The starting design was a nanobody (VHH) modelled against a DUF1569-containing protein from Rhodopirellula baltica, where it sat across a patch of helices and adjoining loops.

Target sequence: MRERKGRGDGPIIGERNWYRRTPRGDIVCSSRLNGLAAAQCRVERFLDGWNANEMNRRDRLGGTNPRRCFSSLFLFSIAGDTMTKISKRSLDFHSGDEVIAEIKRLQEGGYVQTKNWNLTQICEHLDLIMTGGMEGFGFRMPRILRATVLKWIIGRILRQRKMSSAPTLDRLKPKSPDGPDDPSVIDHCIETIHRAKAFDGSMEDYPFVDNMTPDMWRQFMWLHAAHHLGFLVPK

Starting design: QLQLVESGGGLVQAGGSMRLSCAASGFSKYYIVGWHRQAPGKQRELVAKIGRRNTYYDDSVKGRFTISRDNTKNTVYLQMNSLKVEDTAVYYCAARDLSASSSREYWGQGTQVTVSS

All structures and binding outcomes described here were computed, and none was measured. Numbering runs sequentially along each chain and follows no antibody scheme.

In the binder's CDR1, Y30 rested on target R195 and I32 on target E135. CDR2 lay along the target's T131 to R140 stretch, with K49 also forming a salt bridge to target D205. In CDR3, L98 lay against target M134 and F199, while R96 and S103 reached target D200. Framework residue L46 met target E204. Each candidate was compared with the template, meaning the best design so far.

## Candidate 1: G51K

G51K was predicted to weaken binding. Binder G51, in CDR2, had only grazed target E135, and the lysine variant could not be placed reliably. Glycine has no side chain, so a plausible inference was that lysine needed room this position lacked. The change was dropped.

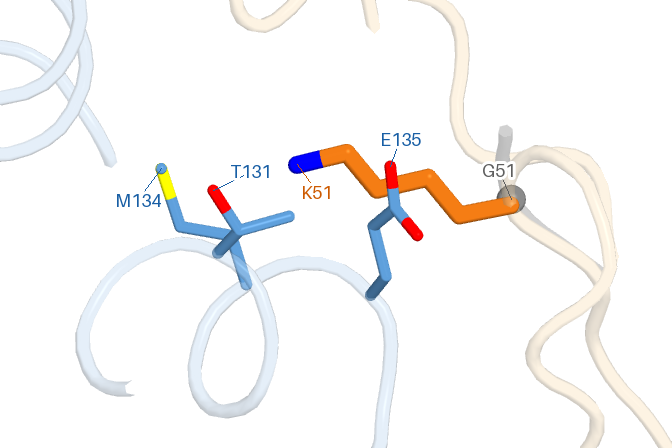
G51K overlaid on the template's pose near target T131, M134 and E135, with the old side chain gray, the new one orange and target residues blue. Each close-up shows one of several predicted models, with close polar atoms joined by dashes; some don't hold up in repeat predictions, and the text doesn't count them.

## Candidate 2: S103G

S103G ranked lower and was set aside. This CDR3 serine had hydrogen-bonded to target D200 and the backbone of target A198. The variant had no dependable pose, but glycine removes the hydroxyl and loosens a loop, and either effect could have contributed.

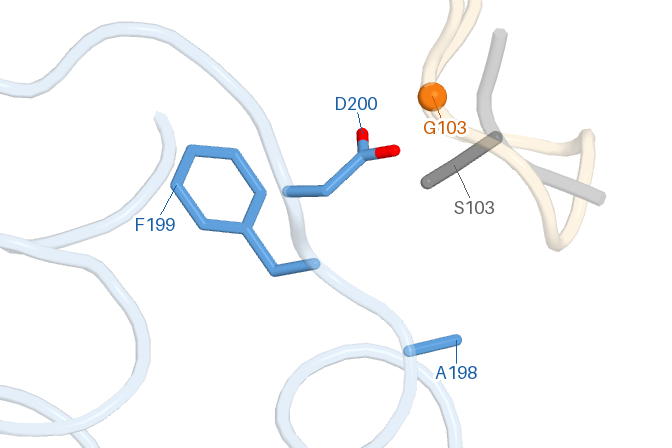
S103G beside target A198, F199 and D200.

## Candidate 3: G51R+S99T

G51R+S99T was less likely to bind, by the model, and was not kept. Binder G51 had lightly touched target E135, as S99 in CDR3 had target R195. No clear pose emerged. Crowding at position 51 would fit the lysine result, although this pair alone could not separate the changes.

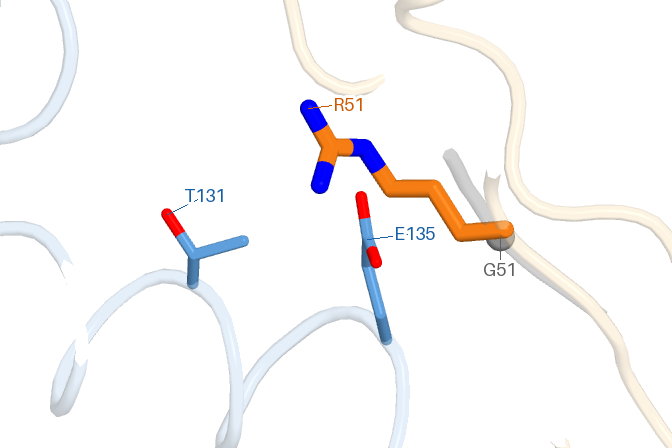
G51R superimposed on the template's pose, with target T131 and E135.

## Candidate 4: Y56N

Y56N was predicted to stabilize the complex greatly. The CDR2 tyrosine had leaned on target R140 and D205. Asparagine instead sat against target G136 and hydrogen-bonded to the backbone of E135, G136 and G138. Glycine-rich loops leave their backbone accessible, which probably suited a short amide able to donate and accept hydrogen bonds.

Elsewhere, binder K49 moved its hydrogen bond from the backbone of target M134 to that of E135, against which it no longer packed. Binder R53 gained contact with target L128, and L46 lost its backbone hydrogen bond to target E204. This candidate became the template.

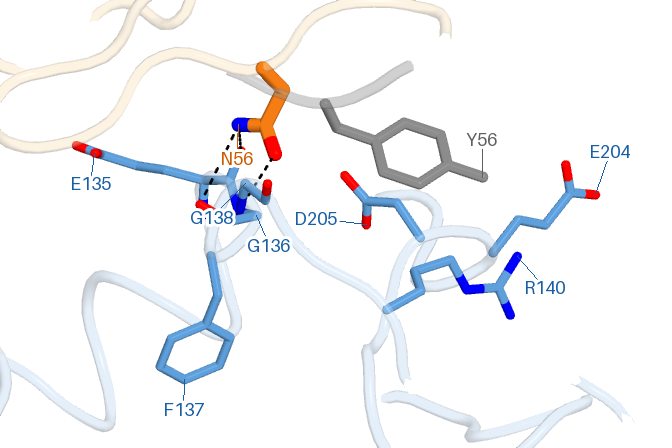
Y56N with target E135 to G138, R140 and D205.

## Candidate 5: S99T

S99T left the ranking about level, so the template stayed. The binder's serine had brushed target R195, and threonine made no lasting contact. This pointed to G51R as the liability in the earlier pair, though the template had since changed.

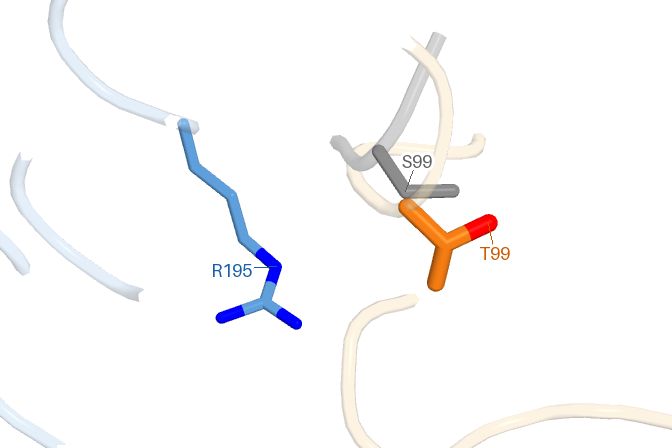
S99T near target R195.

## Candidate 6: N54R

N54R was expected to hurt severely and was rejected. Binder N54, in CDR2, had hydrogen-bonded to target E135 through both backbone and side chain. The arginine variant found no convincing placement. Although its charge complements glutamate, arginine was probably too long to preserve that close geometry.

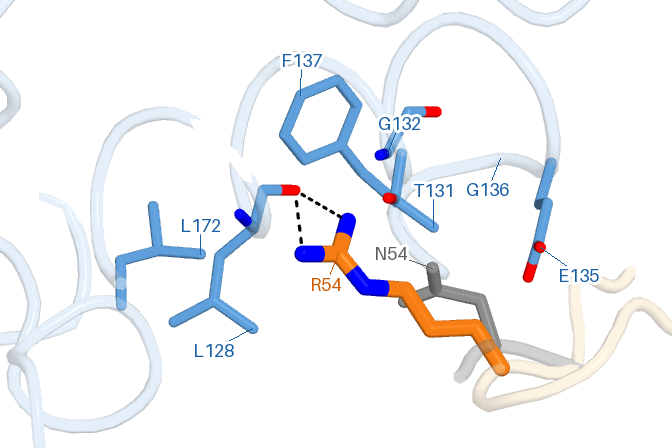
N54R among target T131, G132, E135, G136 and F137.

## Candidate 7: S102K

S102K ranked about the same and was not adopted. The CDR3 serine had skimmed target D200, and lysine made only glancing contact with target A198 and D200. A nearby opposite charge did not produce a salt bridge.

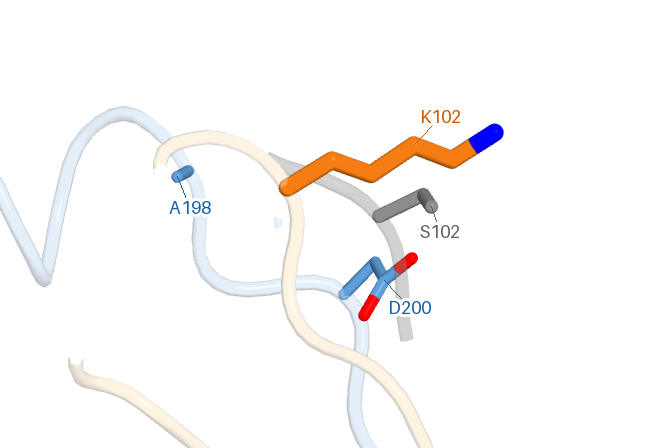
S102K next to target A198 and D200.

## Candidate 8: Y30G

Y30G was predicted to destabilize the complex. The CDR1 tyrosine had rested on target R195, whereas glycine held no stable contact. Aromatic rings offer arginine a broad surface to lie against, and losing it likely explained the decline. Tyrosine was retained.

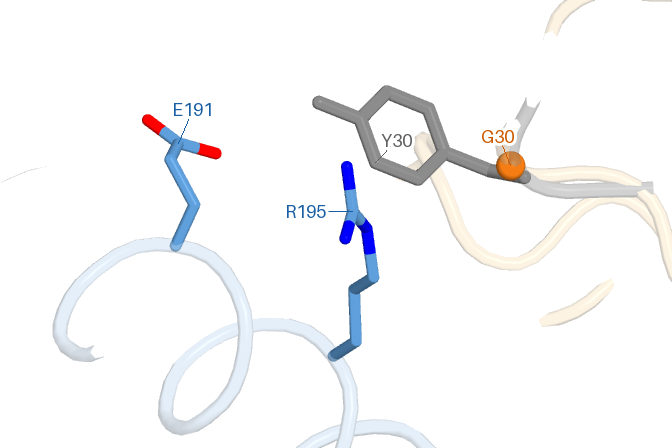
Y30G with target E191 and R195.

## Candidate 9: S101P

S101P made little difference to predicted binding and was left out. Both serine and proline at this CDR3 position only grazed target A198, while binder N56 gained packing against target G138. The loop apparently tolerated a more rigid residue here.

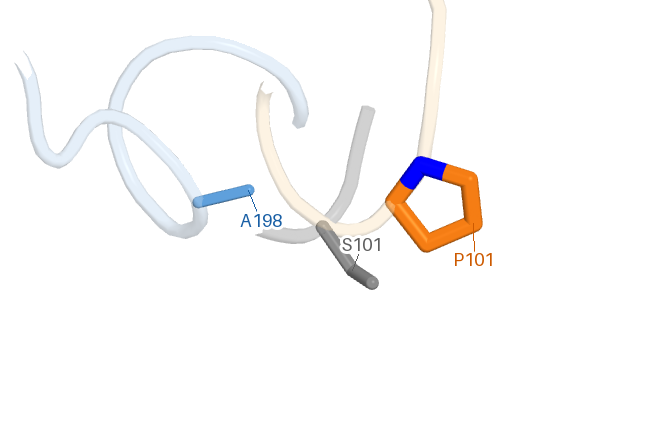
S101P beside target A198.

## Candidate 10: R53W+S103K

R53W+S103K ranked far lower and was discarded. Binder R53, in CDR2, had lain along target L128 and T131, with its backbone hydrogen-bonded to E135. Binder S103 had hydrogen-bonded to target D200. The variant's pose was uncertain. Rigid tryptophan might have fitted the helix poorly, or lysine might have overshot the aspartate, but neither was tested alone.

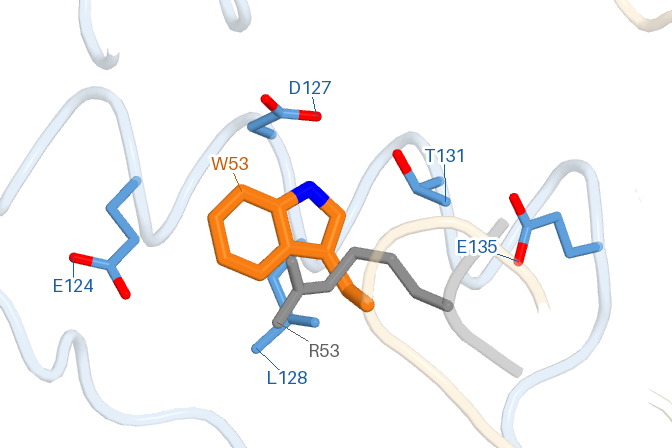
R53W near target D127, L128, T131 and E135.

## Candidate 11: N56L

N56L was predicted to weaken binding sharply. Binder N56 had hydrogen-bonded to the backbone of target E135, G136 and G138, and the leucine variant could not be positioned with confidence. Leucine is similar in size but nonpolar, suggesting that the amide's hydrogen bonds mattered more than filling space. Asparagine stayed.

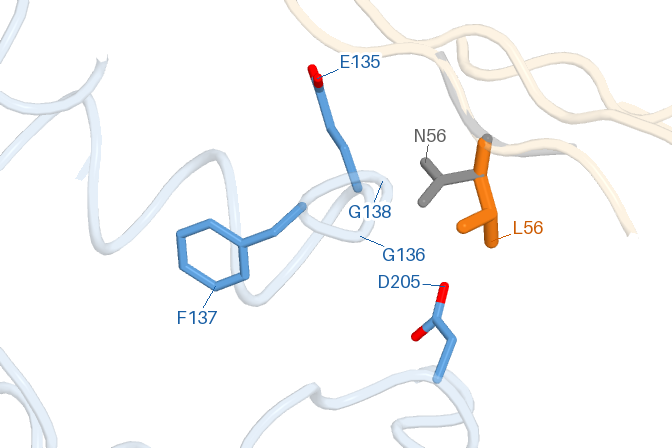
N56L overlaid on the template's pose, with target E135 to G138 and D205.

## Candidate 12: G51N

By the model, G51N was much less likely to bind, and glycine was kept. Its faint contact with target E135 could not explain the loss, and the variant gave no reliable pose. With lysine, arginine and now the smaller asparagine all disfavored, binder position 51 seemed to need glycine's minimal size or backbone freedom.

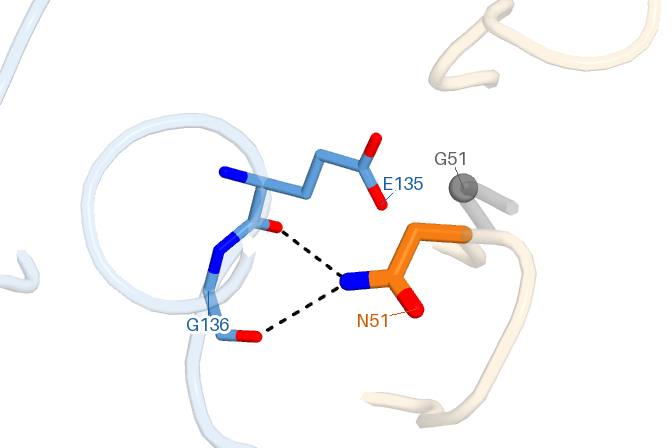
G51N next to target E135 and G136.

## Candidate 13: R52T+A100I

R52T+A100I was predicted to strengthen binding. In the template, R52 of CDR2 had formed a salt bridge with target D127 and hydrogen bonds to T131 and H188, but it lay near the like-charged target R195. Threonine gave these up, kept the backbone hydrogen bond to target E135 and added one from its side chain. In CDR3, A100 had brushed target A198, while isoleucine made no persistent contact.

Nearby, binder S102 gained packing against target F199 and a hydrogen bond to the D200 backbone. Binder N56 settled against target G138 but lost its hydrogen bond to the G136 backbone. Relief of repulsion, a closer hold on E135 or a shifted CDR3 could each have helped, so neither change could be credited alone. Both entered the template.

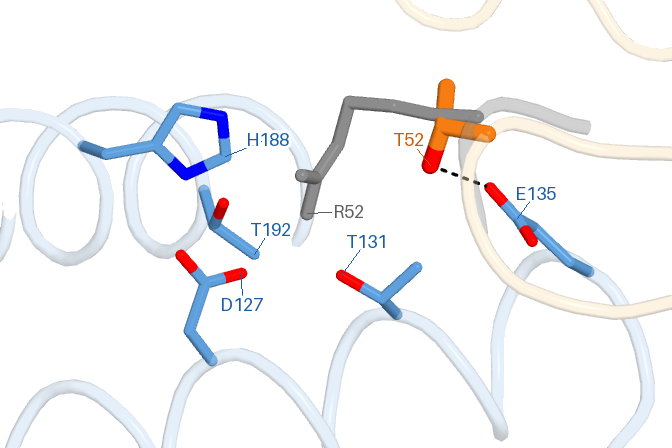
R52T with target D127, T131, E135 and H188.

## Candidate 14: K49N+N56E

K49N+N56E was predicted to destabilize the complex greatly and was not carried forward. Binder K49 had paired with target D205 and hydrogen-bonded to the E135 backbone, while binder N56 held the glycine-rich loop. No trustworthy pose resulted. Removing a positive charge and adding a negative one probably suited this acidic patch poorly, though each change's share was unknown.

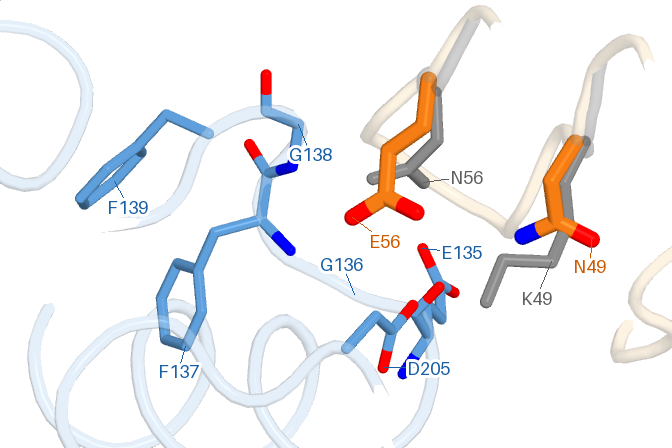
K49N+N56E superimposed on the template's pose, with target E135 to F139 and D205.

## Candidate 15: Y30F+S99Y

Y30F+S99Y ranked far lower, leaving the template unchanged. Binder Y30 had hydrogen-bonded to target E191 and rested on R195, which binder S99 only grazed. The variant's placement was unresolved. Phenylalanine keeps the ring but lacks the hydroxyl, and tyrosine at position 99 adds bulk, so either or both could have been responsible.

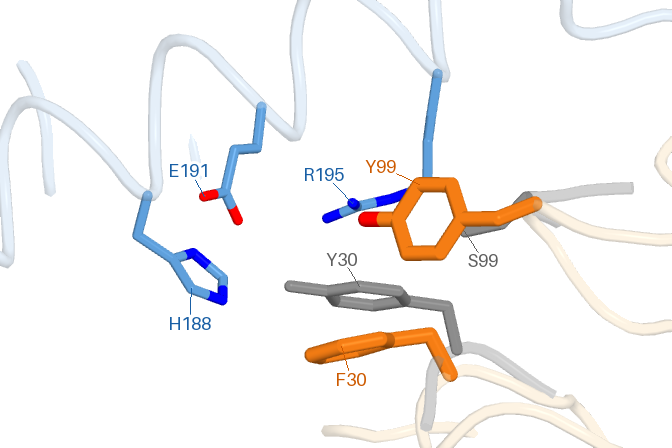
Y30F+S99Y overlaid on the template's pose, with target H188, E191 and R195.

## The final design

The best design was candidate 13, carrying R52T+Y56N+A100I. It ranked far higher than the start, and its interface was predicted with moderate confidence.

Final sequence: QLQLVESGGGLVQAGGSMRLSCAASGFSKYYIVGWHRQAPGKQRELVAKIGTRNTNYDDSVKGRFTISRDNTKNTVYLQMNSLKVEDTAVYYCAARDLSISSSREYWGQGTQVTVSS

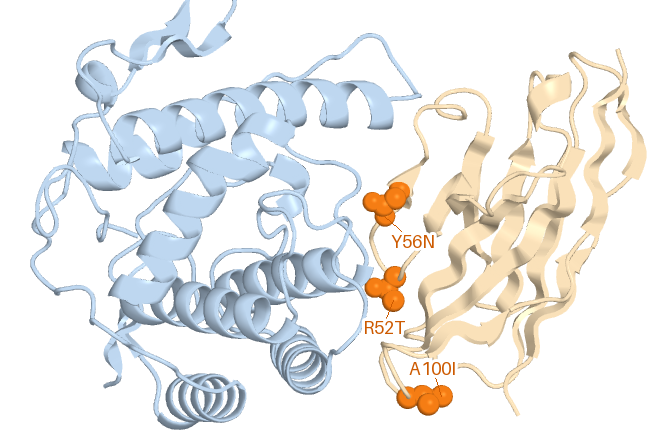
The whole final complex, with the target pale blue, the binder pale orange and side chains that differ from the start as orange spheres.

The predictions favored a CDR2 that gripped target E135 and the following loop through short, neutral, polar side chains: T52, N54 and especially N56. Alongside them, binder K49 supplied a positive charge for target D205, and R53 lay along the helix. In CDR1, tyrosine at position 30 offered a ring to target R195 and a hydroxyl to E191. In CDR3, L98, which was never varied, covered target M134 and F199, while S102 and S103 hydrogen-bonded to target D200.

Binder positions 99 to 102 accepted some substitutions. The predictions argued against replacing G51, putting arginine at 54 or tyrosine or leucine at 56, and trimming Y30 or S103 to glycine. On the less direct evidence of paired changes, they also disfavored making CDR2 more acidic.